The binder, an antibody Fv, covers an acidic stretch of strands and loops on a bacterial lipoyl-binding domain, where carboxylates lie beside small nonpolar patches and exposed backbone.

Target sequence: MHELTVPKMGMDTTEVEILKWIVKVGDNVKKGDPVAEIEFEKATTEIESEVSGVIEEILFKEGDIVDVGSVICRIKND

Starting binder: VH: QVQLVQSGAEVRKPGASVKVSCKASGDTFSSNSISWVRQAPGQGLEWMGSISIIYDITAYAQKFQGRVTITADESTSTAYMELSSLRSEDTAIYYCARRETNEPGLDSWGKGTLVTVSS VL: DIQMTQSPSTLSASIGDRVTITCRASEGIKNRLAWYQQKPGKAPKLLIYKASTLQSGAPSRFSGSGSGTDFTLTISSLQPDDFATYYCQQNRYNPWTFGGGTKLEIK

Folding the sequences together gives this model.
Amino acid sequence: MHELTVPKMGMDTTEVEILKWIVKVGDNVKKGDPVAEIEFEKATTEIESEVSGVIEEILFKEGDIVDVGSVICRIKND
Amino acid sequence: QVQLVQSGAEVRKPGASVKVSCKASGDTFSSNSISWVRQAPGQGLEWMGSISIIYDITAYAQKFQGRVTITADESTSTAYMELSSLRSEDTAIYYCARRETNEPGLDSWGKGTLVTVSS
Amino acid sequence: DIQMTQSPSTLSASIGDRVTITCRASEGIKNRLAWYQQKPGKAPKLLIYKASTLQSGAPSRFSGSGSGTDFTLTISSLQPDDFATYYCQQNRYNPWTFGGGTKLEIK
């Protein structure tokens, strides 16, 4: 089970907002596929899957403020 | 319950540095974010910066960039704020305050540390 | 920086009154607003976060509303213990900024 975390996005930020989930539980993803859109400061970017597999669990909802480094979803590896 | 115990009052001359400590007790220190907020006499509140303990990530207000250093020591459950190149306008009460991971809001505060900068 | 404008700066009211304090952000902050109460000589105390969520242990006579740029704190029936200064704070963008405060004086 792979735990996908919020990566360090830049200087002077400790948290991000989940804007949108691009995937849902049960979706197949490939390494590099976008899974969520996030905002930190006024910048928007995507968190990408680090593995190929199936989305097993999504831990936060859209609008949540999540600390950098937190696990946001779990992916069952292929 | 979390309790935040801050170090005692400090007097400094302009140009010096001060380091204030904030010891947490009660629950897991590493699951918290610690912020430093100051209040000059008769004035409002000013956020200086924060540290995410478990991830060792800091954020500073631009106004204090280069003068403030926020650190933490998990082994002693203590956060620190160091402010350098002190000026008379840095005279204030310095609070540490925490939030739980992913909970926006400073839900526990220390009692504050008075720092007086005078010649 | 996001400027937080509180009004009024001072408010006098009687016990039992319904009191409303306002806070306006210079740009949109969604619901990323907290309200704090501070009594003389004491640290601030969190009352409300996410604009309208009452902090555990805060009296139910306190409520918050608003989204975007305009927010209110309401005390439904003012009590003697509510004499204090109230601050709003946005926590959406660095630097996190506070309003100038509203000093609530009880007649």
């Amino acid at each position: 089970m792979h735990e996908l975390t919020v990566p360090k996005m830049g200087m002077d930020t400790t948290e991000v907002e989940i804007l949108k989930w691009i995937v849902k539980v049960g979706d197949n993803v490939k390494k590099g596929d976008p899974v969520a859109e996030i905002e930190f400061e006024k910048a928007t970017t995507e968190i990408e899957s680090e593995v190929s597999g199936v989305i097993e669990e999504i831990l936060f909802k859209e609008g949540d403020i999540v600390d950098v480094g937190s696990v946001i979803c779990r992916i069952k590896n292929d | 319950q979390v309790q935040l115990v801050q170090s005692g009052a400090e007097v400094r001359k302009p140009g010096a540095s001060v380091k204030v400590s904030c010891k947490a007790s009660g629950d897991t220190f590493s699951s918290n974010s610690i912020s430093w907020v100051r209040q000059a006499p008769g004035q409002g509140l000013e956020w200086m910066g924060s540290i995410s303990i478990i991830y060792d990530i800091t954020a500073y207000a631009q106004k204090f960039q280069g003068r403030v250093t926020i650190t933490a020591d998990e082994s002693t459950s203590t956060a620190y704020m160091e402010l350098s190149s002190l000026r008379s306008e840095d005279t204030a009460i310095y609070y540490c305050a925490r939030r739980e991971t992913n909970e926006p809001g400073l839900d526990s505060w220390g009692k504050g540390t008075l720092v007086t900068v005078s010649s | 920086d996001i400027q937080m404008t509180q009004s009024p700066s001072t408010l006098s009211a009687s016990i039992g009154d319904r009191v409303t304090i306002t806070c306006r952000a210079s740009e949109g902050i969604k619901n990323r607003l907290a309200w704090y109460q501070q009594k003389p000589g004491k640290a601030p105390k969190l009352l409300i976060y996410k604009a309208s969520t009452l902090q555990s242990g805060a009296p139910s006579r306190f409520s918050g509303s608003g989204s975007g740029t305009d927010f209110t704190l309401t005390i439904s029936s003012l009590q003697p213990d509510d004499f204090a200064t109230y601050y709003c704070q946005q926590n959406r963008y660095n630097p996190w900024t506070f309003g100038g405060g509203t000093k609530l004086e009880i007649k």

All structures and binding effects here are computed, not measured, and may be mistaken. H: and L: mark the binder's heavy and light chains, each numbered sequentially; target residues have no prefix. Each design is compared with the reference, the best design so far.

## Design 1: H:T58F

H:T58, in CDR-H2, only grazes D12, T13 and T14. The swap leaves the prediction essentially unchanged and is not kept. Phenylalanine also brushes M11, but apparently finds nowhere to bury its ring.

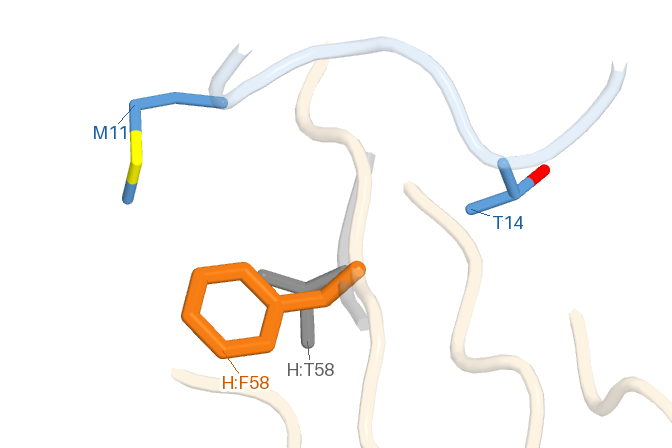
H:T58F near M11 and T14, with the old side chain gray, the new one orange and target residues blue. These views use one predicted model apiece and draw its polar contacts as dashes; the text follows the consensus of the predictions, so the two can differ.

## Design 2: L:N91D

L:N91, in CDR-L3, has only a glancing contact with E15. Aspartate is computed to be favorable, and this design becomes the reference. The contact stays marginal, while H:N102 in CDR-H3 gains packing on D67 and hydrogen bonds to D67 and S70. Any effect may be indirect, since the local contacts do not explain it.

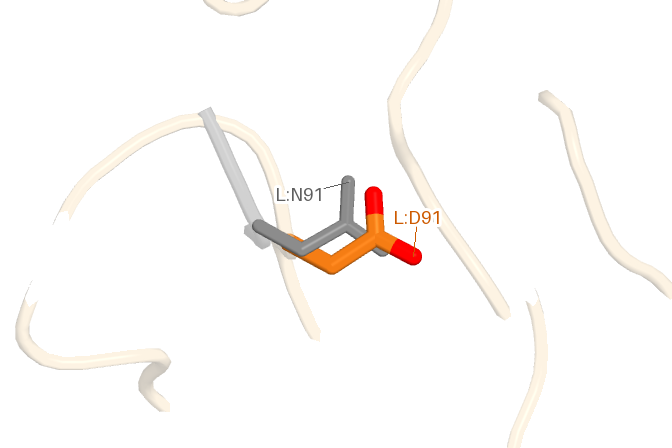
L:N91D, with no target residue close enough to draw.

## Design 3: L:K30L/L:D91E/L:Y93L

L:K30, in CDR-L1, forms a salt bridge with E17, and L:D91 skims E15. L:Y93 hydrogen-bonds to E39 and rests against E41 and K42. The result is a large predicted loss, with no reliable binding pose. Leucines can supply neither the salt bridge nor the hydrogen bond, a plausible cause, though no swap is isolated.

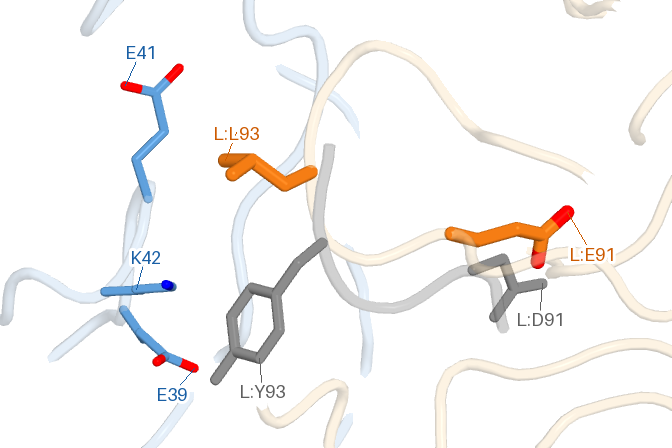
L:Y93L and L:D91E, shown with E39, E41 and K42.

## Design 4: H:S52L/H:Y55Q

In CDR-H2, H:S52 makes no lasting contact, while H:Y55 lies against V68 and G69 and hydrogen-bonds to the backbone of G69 and S70. The pair comes out ahead in the prediction and is carried forward.

Leucine now packs against T14, D67 and V68, and glutamine hydrogen-bonds to the V68 backbone. H:I57 loses its packing on T14, and H:T101 on D67. Filling space beside the methyl groups of T14 and V68 probably helps, but the swaps share the credit.

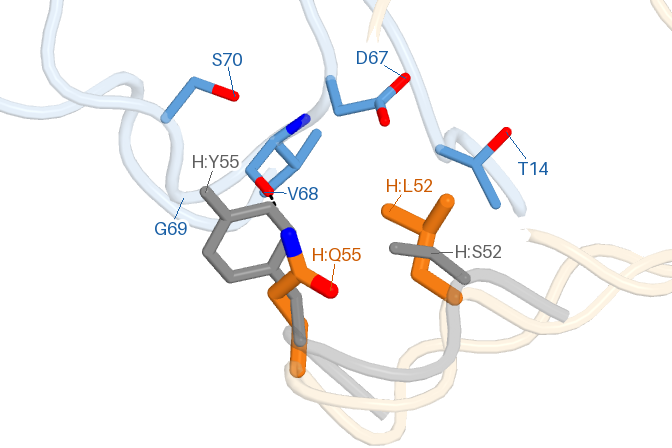
H:S52L/H:Y55Q beside T14, D67, V68, G69 and S70.

## Design 5: H:I57H/H:T101K/L:T53N

H:I57 leans on K8 and V68, H:T101 grazes D67, and L:T53 in CDR-L2 has no steady partner. The prediction is about level, so the reference stands. Histidine adds T14 packing and a hydrogen bond to the T13 backbone, and the H:Q55 backbone bonds to K8. Lysine only brushes D67 and S70, and asparagine remains unengaged. New hydrogen bonds may merely replace those made with water.

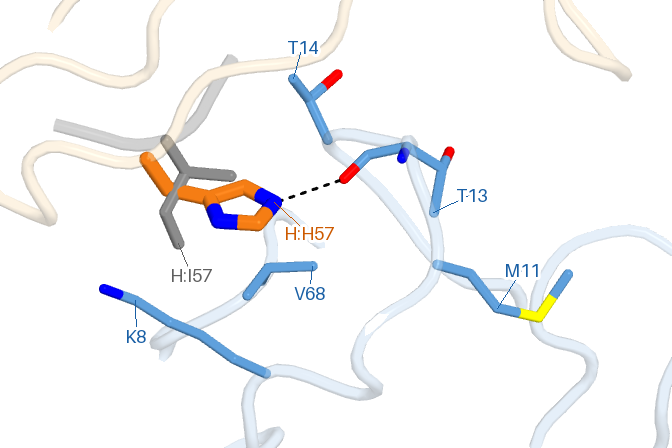
H:I57H among K8, M11, T13, T14 and V68.

## Design 6: H:L52F/L:Y93K/L:N94H

H:L52 sits against T14, D67 and V68, and L:Y93 engages E39, E41 and K42. L:N94 hydrogen-bonds to the D12 backbone and, through its own backbone, to E41. This design is computed to be strongly unfavorable.

Phenylalanine keeps only T14, lysine finds no stable contact, and histidine just skims T14. H:A59 and H:Y60 also let go of D12. The ring at H:52 may be too bulky, but the light-chain losses could matter as much.

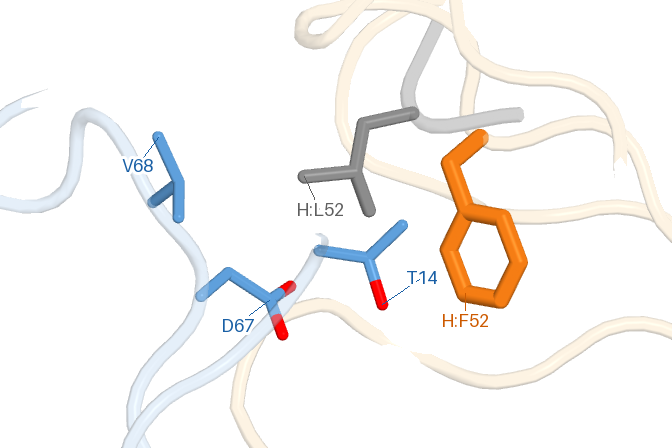
H:L52F with T14, D67 and V68.

## Design 7: H:I57H/H:T101K

These swaps return without L:T53N, again replacing an isoleucine on K8 and V68 and a threonine grazing D67. There is no appreciable predicted change, and neither is kept. Histidine adds packing on M11 and T14 and bonds to the M11 and T13 backbone, while lysine still forms no salt bridge. A richer set of contacts need not improve a design.

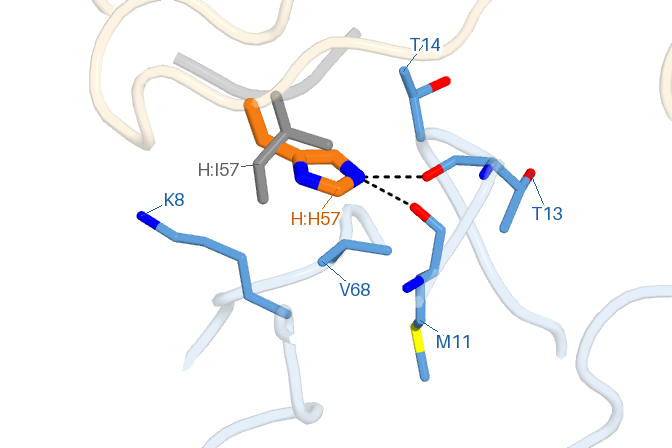
H:I57H beside K8, M11, T13, T14 and V68.

## Design 8: H:R99F/L:Y93D

H:R99, in CDR-H3, forms salt bridges with E15 and D67; L:Y93 meets E39, E41 and K42. The design falls far behind in the prediction and has no dependable pose. Phenylalanine cannot neutralize carboxylates, and aspartate would bring negative charge toward E39 and E41. Either could be responsible.

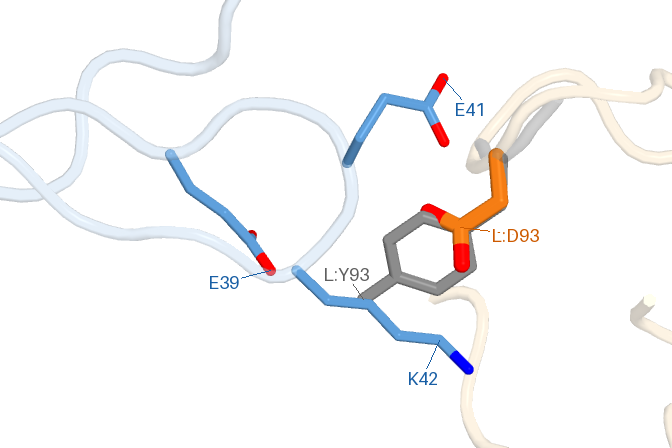
L:Y93D laid onto the earlier design's pose, near E39, E41 and K42.

## Design 9: H:L52Y

Tyrosine alone replaces the leucine that contacts T14, D67 and V68. A large predicted loss follows. Like phenylalanine, it retains only T14, and H:A59 and H:Y60 again release D12; L:Y93 also stops packing on E41. This single swap suggests that a large ring fits poorly and displaces neighboring contacts.

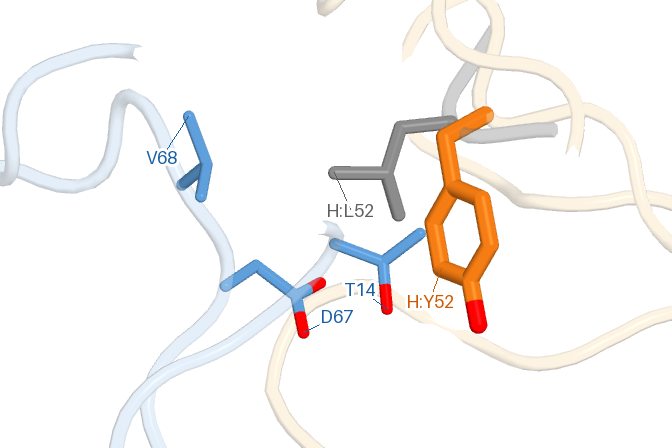
H:L52Y with T14, D67 and V68.

## Design 10: H:R99K/H:E100K/L:L33V

H:R99 pairs with E15 and D67, whereas its neighbor H:E100 and the CDR-L1 residue L:L33 have no steady target contact. The combination is a predicted gain and becomes the reference.

H:K99 preserves the salt bridges, and the other new residues remain unengaged. Turning a glutamate into lysine may suit this acidic surface at a distance, but the contacts do not reveal which swap helps.

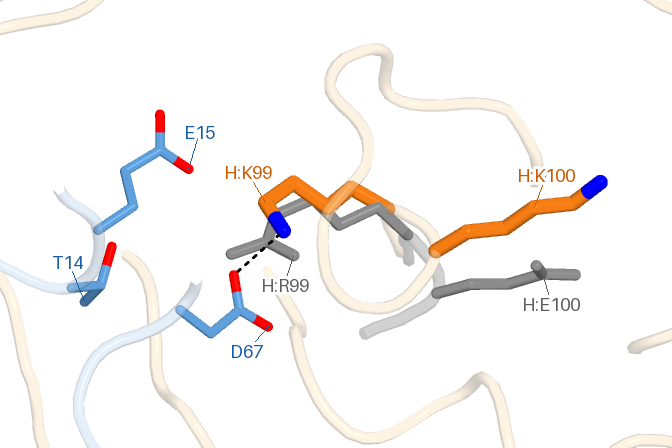
H:R99K/H:E100K near T14, E15 and D67.

## Design 11: H:L52R

H:L52 again gives way, from its place against T14, D67 and V68. Arginine is computed to be highly unfavorable. It packs on D67 and hydrogen-bonds to S70 and the V68 backbone, while H:Q55 loses its own bond to that backbone. L:R92 gains a salt bridge with E17. These polar contacts apparently cannot replace nonpolar packing on T14 and V68.

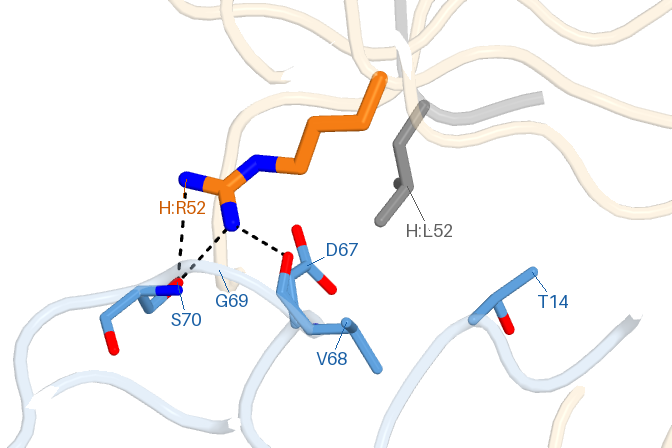
H:L52R with T14, D67, V68, G69 and S70.

## Design 12: H:L52H/H:T58A

H:L52 spans T14, D67 and V68, and H:T58 lightly touches the loop from M11 to T14. The pair comes out far behind in the prediction. Histidine packs and hydrogen-bonds only with D67, and alanine skims M11 and D12. The H:Q55–V68 and H:Y60–D12 hydrogen bonds disappear, though H:Q55 and H:I57 gain packing. Losing leucine's fit is the likelier cause, but alanine may contribute.

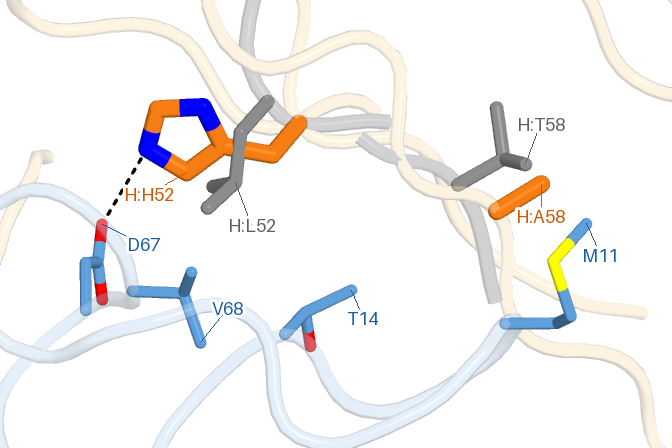
H:L52H/H:T58A with M11, T14, D67 and V68.

## Design 13: L:E27R/L:R92F/L:N94D

L:E27 in CDR-L1 forms a salt bridge with K42, as L:R92 in CDR-L3 does with E39. L:N94 hydrogen-bonds to D12 and E41. The predicted loss is large, and no trustworthy pose emerges. The swaps would set arginine against a lysine, deprive E39 of its countercharge and put aspartate among acids, so each is suspect.

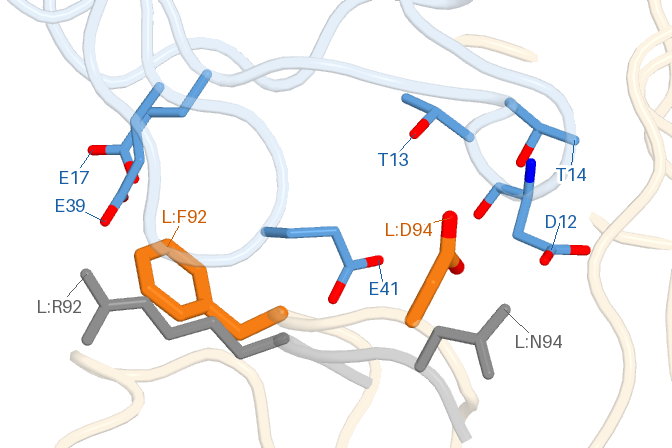
L:N94D and L:R92F laid onto the earlier design's pose, near D12, E17, E39 and E41.

## Design 14: H:L52I

Leucine, resting on T14, D67 and V68, is exchanged for its isomer. Isoleucine comes out behind in the prediction, though by less than the other replacements for this leucine. It touches the same residues, but H:Q55 loses its V68 backbone bond and packs on G69, while H:T101 settles against D67. Branching nearer the backbone may nudge the loop, suggesting that shape matters alongside hydrophobicity.

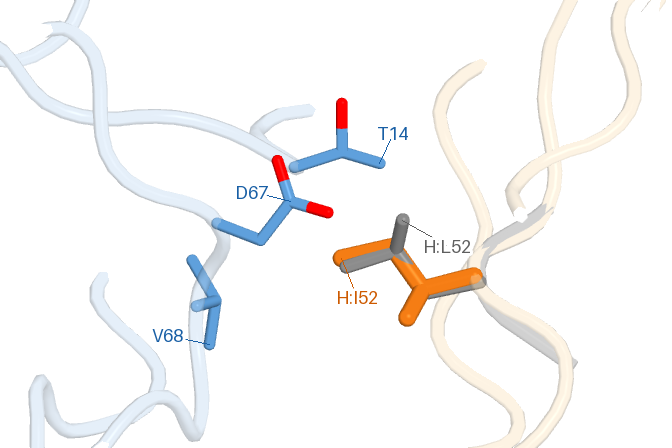
H:L52I against T14, D67 and V68.

## Design 15: H:T58N/H:A59V/L:R92S

H:T58 grazes the M11–T14 loop, H:A59 sits against D12, and L:R92 pairs with E39. Together the swaps are computed to be strongly unfavorable. Asparagine brushes only M11, valine adds T14 packing, and H:Y60 loses its backbone bond to D12. Serine makes no lasting contact, although L:K30 picks up E39. Crowding near D12 and removal of the arginine are both plausible causes.

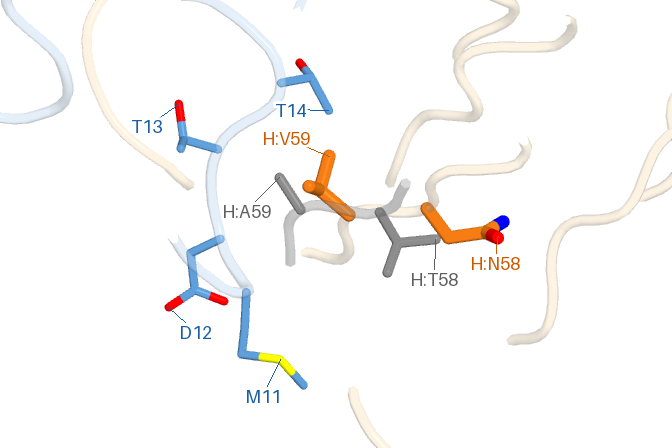
H:T58N and H:A59V beside M11, D12, T13 and T14.

## What the target wants

Design 10 is the best overall, far ahead of the start in the prediction and with a confidently modelled interface. It carries H:S52L/H:Y55Q/H:R99K/H:E100K/L:L33V/L:N91D.

Final binder: VH: QVQLVQSGAEVRKPGASVKVSCKASGDTFSSNSISWVRQAPGQGLEWMGSILIIQDITAYAQKFQGRVTITADESTSTAYMELSSLRSEDTAIYYCARKKTNEPGLDSWGKGTLVTVSS VL: DIQMTQSPSTLSASIGDRVTITCRASEGIKNRVAWYQQKPGKAPKLLIYKASTLQSGAPSRFSGSGSGTDFTLTISSLQPDDFATYYCQQDRYNPWTFGGGTKLEIK

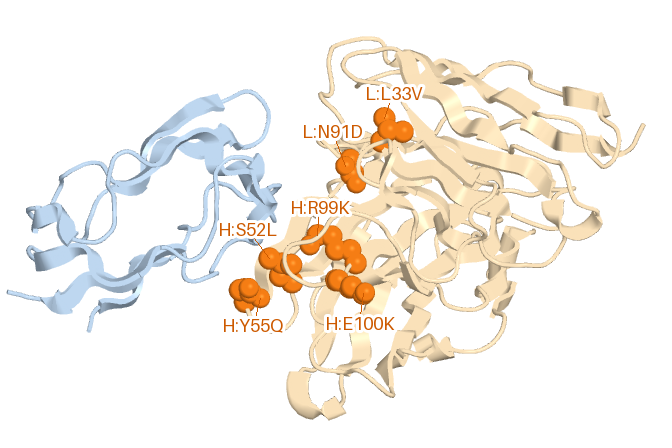
The final complex, with the target pale blue, the binder pale orange and side chains that differ from the start as orange spheres.

The predictions favor leucine at H:52, against T14, D67 and V68, with H:Q55 and H:N102 hydrogen-bonding to the nearby backbone. They also favor complementary charges: H:K99 for E15 and D67, L:K30 for E17, L:R32 for E15, L:R92 for E39 and L:E27 for K42. Tyrosine at L:93 covers E41 and K42, while the small H:A59, the H:Y60 backbone and polar L:N94 hold D12. Support for these charged and polar roles comes from modelled contacts and combined swaps, so individual contributions remain uncertain.

The predictions argue against rings, arginine or even isoleucine at H:52, and against combinations that remove salt bridges or loosen the hold on D12. Extra contacts around H:57 and H:58 bring no evident predicted benefit.